Engineer: The target is a tail tube protein from Pseudomonadota: MSSTAYDSYLDDVLAGNITKGDTYYVMLVGSGYTENKGTHTKRSDITSEVSGTGYTAGGQAIVPTFTKDTTNHRVVVTFPQVAWANSTITARKAVYYKRRGGAASADELVCVDDFGADVSTSAGTFTLNATTITINTPA

The starting nanobody, numbered sequentially along its chain, is: EVQLVESGGGLVQAGGSLRLSCAASGSISNILAMGWYRQAPGKQRVVVASIQDDGTIYYSNSVKGRFTISRDNAKNTVYLQMNSLKPEDTAVYYCWLVKGPDSQYWGQGTQVTVSS

Analyst: All structures and binding effects here are computed predictions, not laboratory measurements.

Engineer: The first round gives the binder glutamate in place of Gln52, asparagine for Tyr58, serine for Pro101 and methionine for Asp102. Gln52 hydrogen-bonds to the target's Pro64 backbone and touches Phe66. Tyr58 covers target Asp22, Thr23 and Val63, Pro101 meets target Thr78, and Asp102 has no steady partner. Could this cost some grip?

Analyst: Yes, the predicted grip loosens sharply. No reliable pose emerges, and no single change can be blamed.

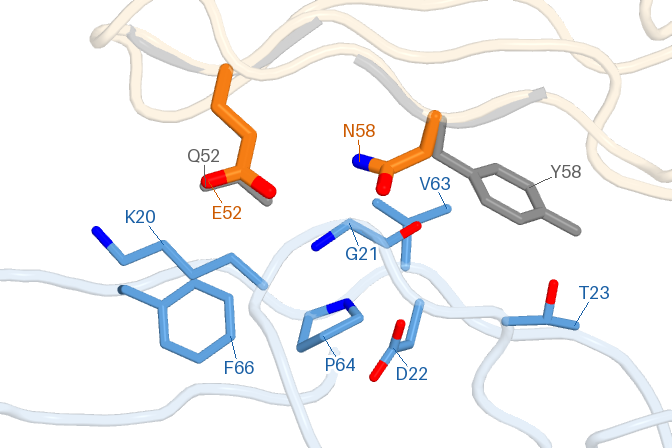
Glutamate for Gln52 and asparagine for Tyr58 (old gray, new orange), overlaid on the parent pose, with target Lys20, Thr23, Val63 and Pro64 in blue. Dashes in these pictures mark polar contacts in a single prediction; the text follows the consensus of the predictions, so the two can differ.

Engineer: Say we put glycine in place of binder Ser50, which touches target Val63, with valine for Tyr58, alanine for Pro101 and glutamine for Asp102. Gain, loss, or no real change?

Analyst: A large predicted loss, with no dependable placement. Trimming two side chains that meet target Val63 may contribute.

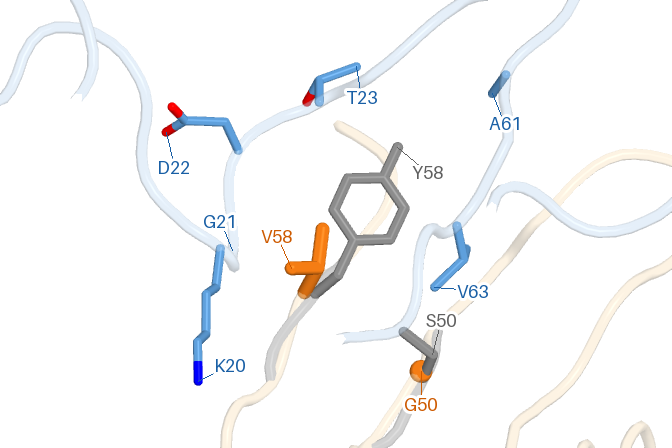
Valine for Tyr58 and glycine for Ser50, overlaid on the parent pose near target Thr23 and Val63.

Engineer: Take valine in place of binder Leu32, Ala33 and Gln52, plus glutamine for Trp96. Leu32 rests on target Thr65, Ala33 grazes it, and Trp96 meets target Val63. Would you expect a destabilised complex?

Analyst: Yes, it is likely much destabilised, and the pose becomes uncertain. Valine cannot make Gln52's side-chain hydrogen bond, though that is only one possible cause.

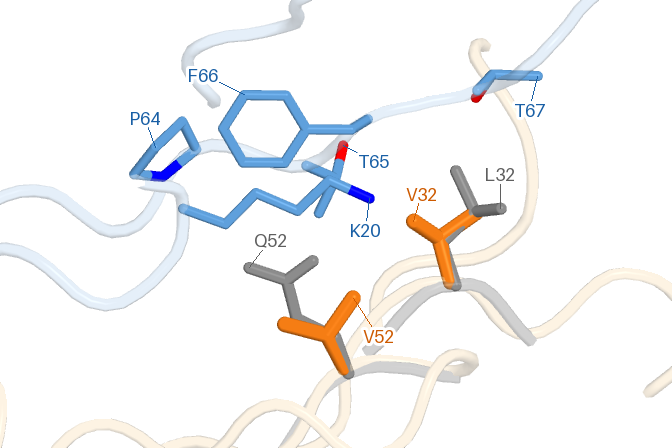
Valines for Gln52 and Leu32, overlaid on the parent pose near target Pro64, Thr65 and Phe66.

Engineer: Can histidine alone in place of Tyr58, the CDR2 residue covering target Asp22, Thr23 and Val63, be regarded as beneficial?

Analyst: No, it is predicted to be very detrimental. Histidine keeps Thr23 and hydrogen-bonds to the target's Gly21 backbone, but loses Asp22 and Val63. Binder Gln44 also stops packing against target Ala85. The smaller, more polar ring probably covers this patch poorly.

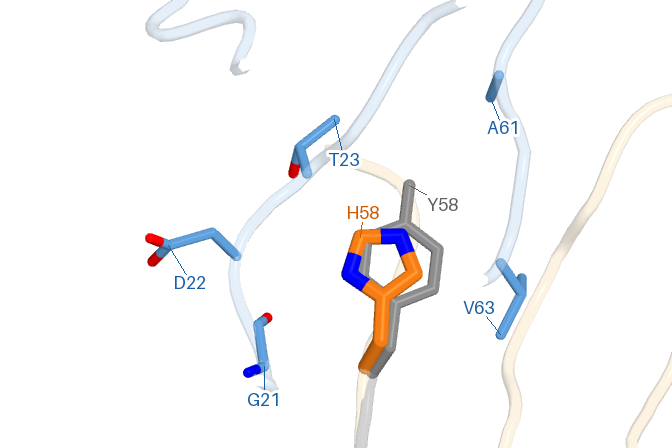
Histidine for Tyr58, with target Gly21, Asp22, Thr23 and Val63.

Engineer: Predict the consequence of leucine in place of CDR3's Trp96, which lies against target Val63.

Analyst: Probably far weaker engagement, with no trustworthy pose. Leucine is hydrophobic too, so tryptophan's broad, flat ring seems to matter.

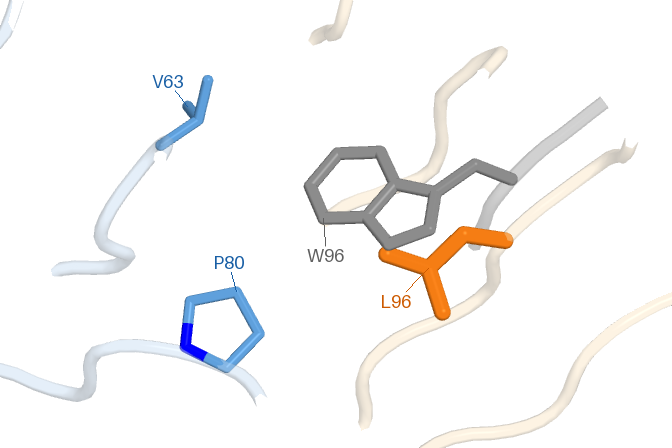
Leucine for Trp96, with target Val63 and Pro80.

Engineer: Could valine in place of CDR2's Ile57, which only brushes target Gly21, cost some grip?

Analyst: No, the modelled grip stays about as before. Valine brushes Gly21 too, so the missing methyl group presumably does little. The parent sequence keeps isoleucine.

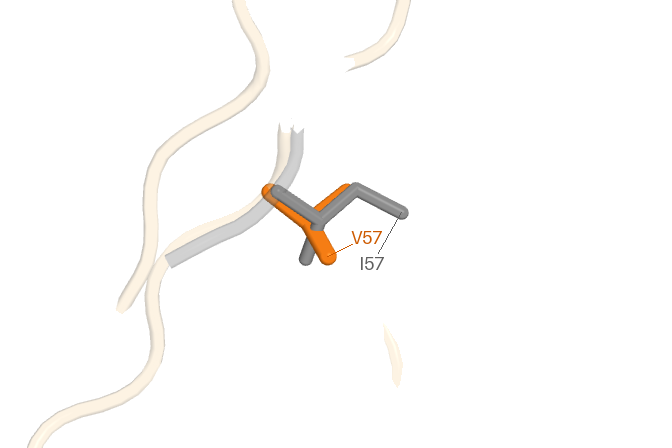
Valine for Ile57, with no target residue close enough to draw.

Engineer: Say we engineer arginine in place of binder Asp54, which forms a salt bridge with target Lys20, plus alanine for Ile57, leucine for Tyr58 and arginine for Pro101. Gain, loss, or neither?

Analyst: A large computed loss, without a credible pose. A positive charge facing Lys20 is a plausible cause, but this round doesn't isolate it.

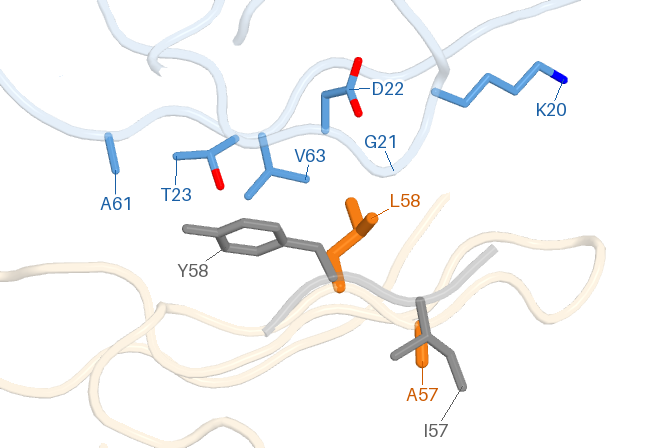
Leucine for Tyr58 and alanine for Ile57, overlaid on the parent pose near target Gly21, Thr23 and Val63.

Engineer: Would you expect phenylalanine in place of binder Tyr58, over target Asp22, Thr23 and Val63, to destabilise the complex?

Analyst: Yes, destabilisation is predicted, though less than with histidine. The ring keeps Thr23 and Val63 but loses Asp22, suggesting that tyrosine's hydroxyl suits the patch's polar edge.

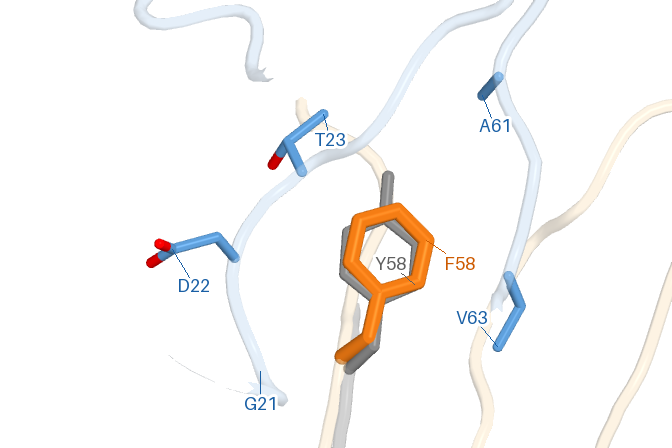
Phenylalanine for Tyr58, with target Asp22, Thr23 and Val63.

Engineer: Can threonine in place of the same tyrosine be regarded as beneficial?

Analyst: No, it is computed to be highly detrimental. Threonine only skims target Lys20, Gly21 and Asp22, and binder Gln44 loses its packing against target Ala85. In this pose, a short side chain apparently cannot span the patch.

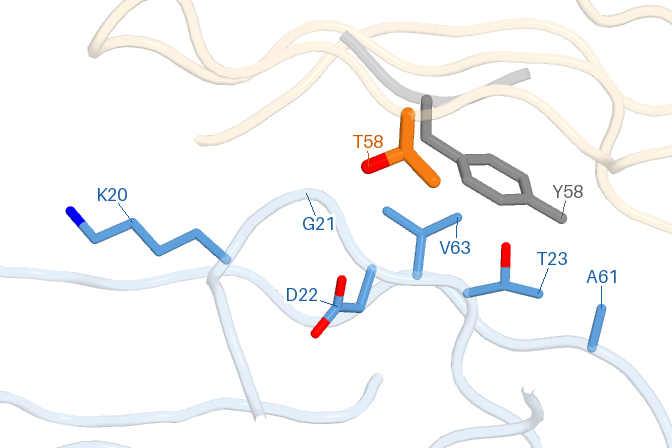
Threonine for Tyr58, with target Lys20, Gly21, Asp22 and Val63.

Engineer: Predict the consequence of serine in place of CDR2's Thr56, which leans on target Lys20.

Analyst: Much weaker engagement is expected. Serine hardly reaches Lys20, so threonine's methyl group probably supplies useful packing against the lysine's hydrocarbon stem.

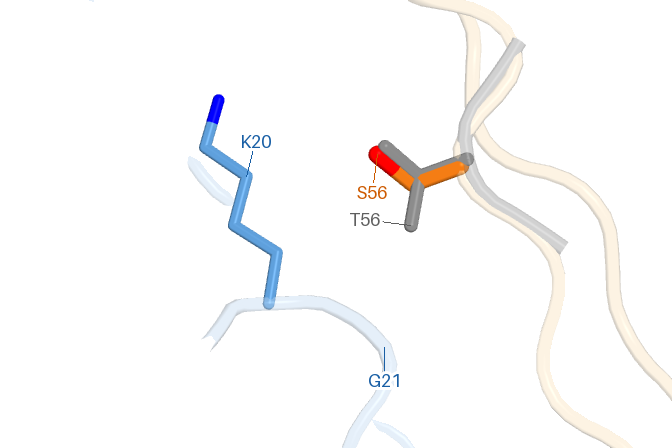
Serine for Thr56, with target Lys20 and Gly21.

Engineer: Consider threonine in place of binder Ser50, leucine for Ile57, glycine for Tyr58 and arginine for Pro101. Ser50 and Tyr58 share target Val63, Ile57 grazes target Gly21, and Pro101 meets target Thr78. Could this cost some grip?

Analyst: No, the predicted grip tightens, and this becomes the parent sequence. Thr50 keeps Val63, Leu57 and Gly58 just brush Gly21, and Arg101 grazes Thr78.

The pose also shifts. In the binder's framework, Tyr37 now meets target Val63, and Asn61 hydrogen-bonds to the target's Arg100 backbone. Binder Gln44 bonds to the target's Gly59 backbone, giving up target Gly54, Trp84 and Ala85. Removing the ring may permit this new seating, but the four changes cannot be credited separately.

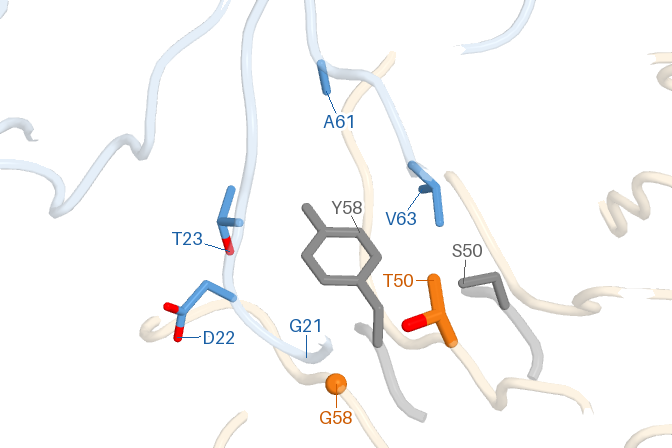
Glycine for Tyr58 and threonine for Ser50, with target Gly21, Thr23 and Val63.

Engineer: Say we give this parent only arginine in place of Asp54, the salt-bridge partner of target Lys20. Gain, loss, or no real change?

Analyst: A large predicted loss, leaving no reliable pose. Reversing the charge probably turns attraction into repulsion.

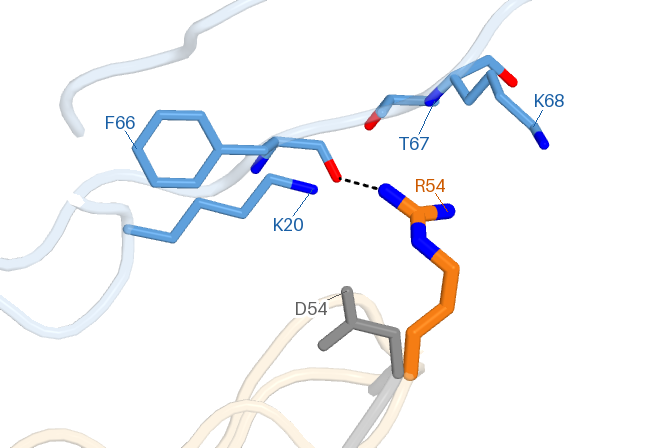
Arginine for Asp54, with target Lys20, Phe66 and Lys68.

Engineer: Take asparagine in place of binder Gln52, serine for Thr56, threonine for Leu57 and phenylalanine for Gly58. Gln52 holds target Pro64 and Phe66, Thr56 meets target Lys20, and the other two skim target Gly21. Would you expect destabilisation?

Analyst: Yes, severe destabilisation is expected, and the binder's placement is unclear. Serine at 56 is already unfavorable alone in the earlier parent, and asparagine may fall short of Pro64, but their effects are entangled here.

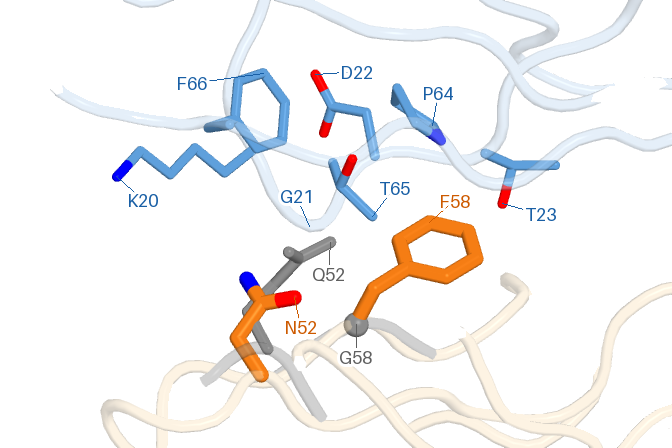
Asparagine for Gln52 and phenylalanine for Gly58, overlaid on the parent pose near target Gly21, Pro64 and Phe66.

Engineer: CDR3's Gln104 rests on target Pro80 and hydrogen-bonds to the neighbouring Gln81 backbone. Can phenylalanine in its place be regarded as beneficial?

Analyst: No, it is predicted to be strongly detrimental, with no convincing pose. The ring cannot make that hydrogen bond and may also be too bulky.

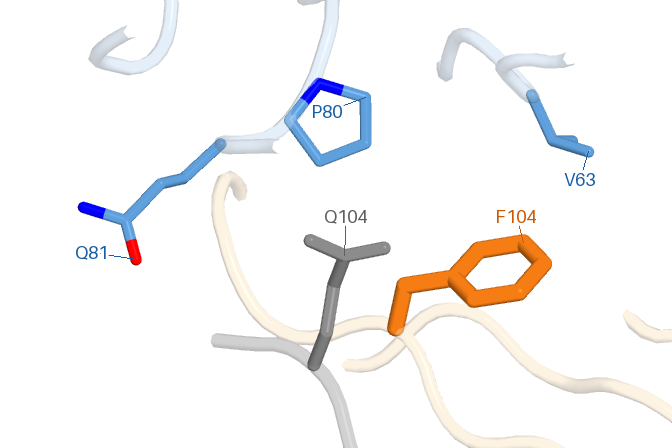
Phenylalanine for Gln104, with target Val63, Pro80 and Gln81.

Engineer: Predict the consequence of serine in place of CDR1's Leu32, which sits against target Thr65.

Analyst: Stronger engagement is predicted, and the change is carried forward. Serine still meets Thr65, while binder Arg101 now hydrogen-bonds to that threonine through its own backbone and packs against target Val76. The smaller side chain may let CDR3 settle closer, apparently outweighing Arg101's new proximity to the target's like-charged Arg74.

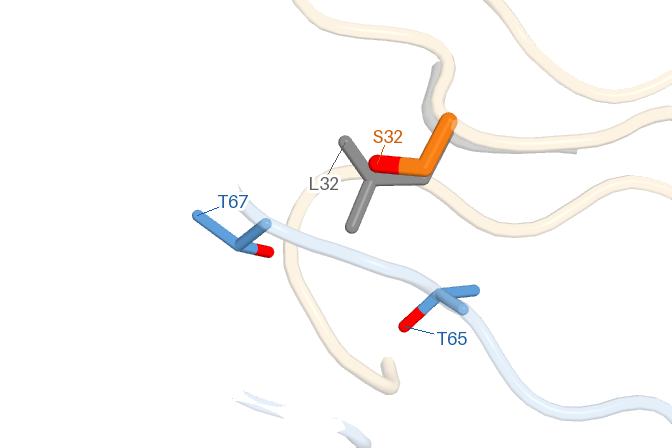
Serine for Leu32, with target Thr65 and Thr67.

Engineer: Which design comes out best overall?

Analyst: The one carrying Ser32, Thr50, Leu57, Gly58 and Arg101. It is predicted to be far better than the start, with a confidently modelled interface: EVQLVESGGGLVQAGGSLRLSCAASGSISNISAMGWYRQAPGKQRVVVATIQDDGTLGYSNSVKGRFTISRDNAKNTVYLQMNSLKPEDTAVYYCWLVKGRDSQYWGQGTQVTVSS

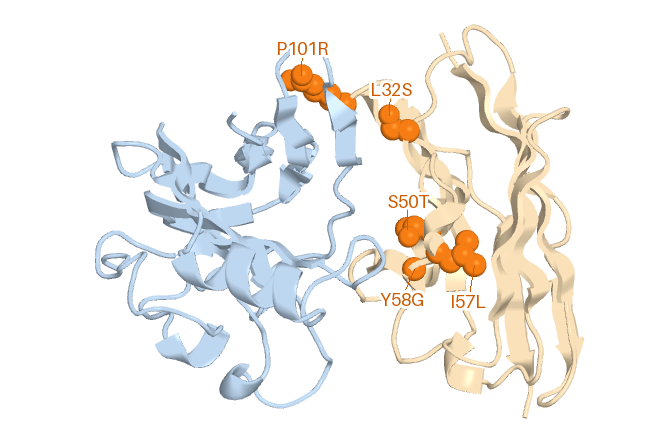
The whole final complex, target pale blue and binder pale orange, with side chains that differ from the start as orange spheres.

Engineer: What does this target want from a binder?

Analyst: The predictions favor mostly nonpolar cover for target Val63, supplied by binder Tyr37, Val47, Thr50 and the large ring of Trp96. At target Lys20, they favor an acid at binder position 54 and threonine at 56. Polar side chains reach the target's backbone from Gln44, Gln52, Asn61 and Gln104, though only Gln104 is changed alone. Binder Ser32, Val98 and Arg101 gather at target Thr65, where small serine is preferred to leucine, and binder Asp102 lies against target Thr78, Pro80 and Ala130.

Binder position 58 depends on context: tyrosine beats every single replacement tried in the original pose, while glycine is favored alongside three other changes in a shifted one. The predictions argue against a positive charge at 54, trimming Thr56 or Trp96, and trading Gln104's amide for a nonpolar ring.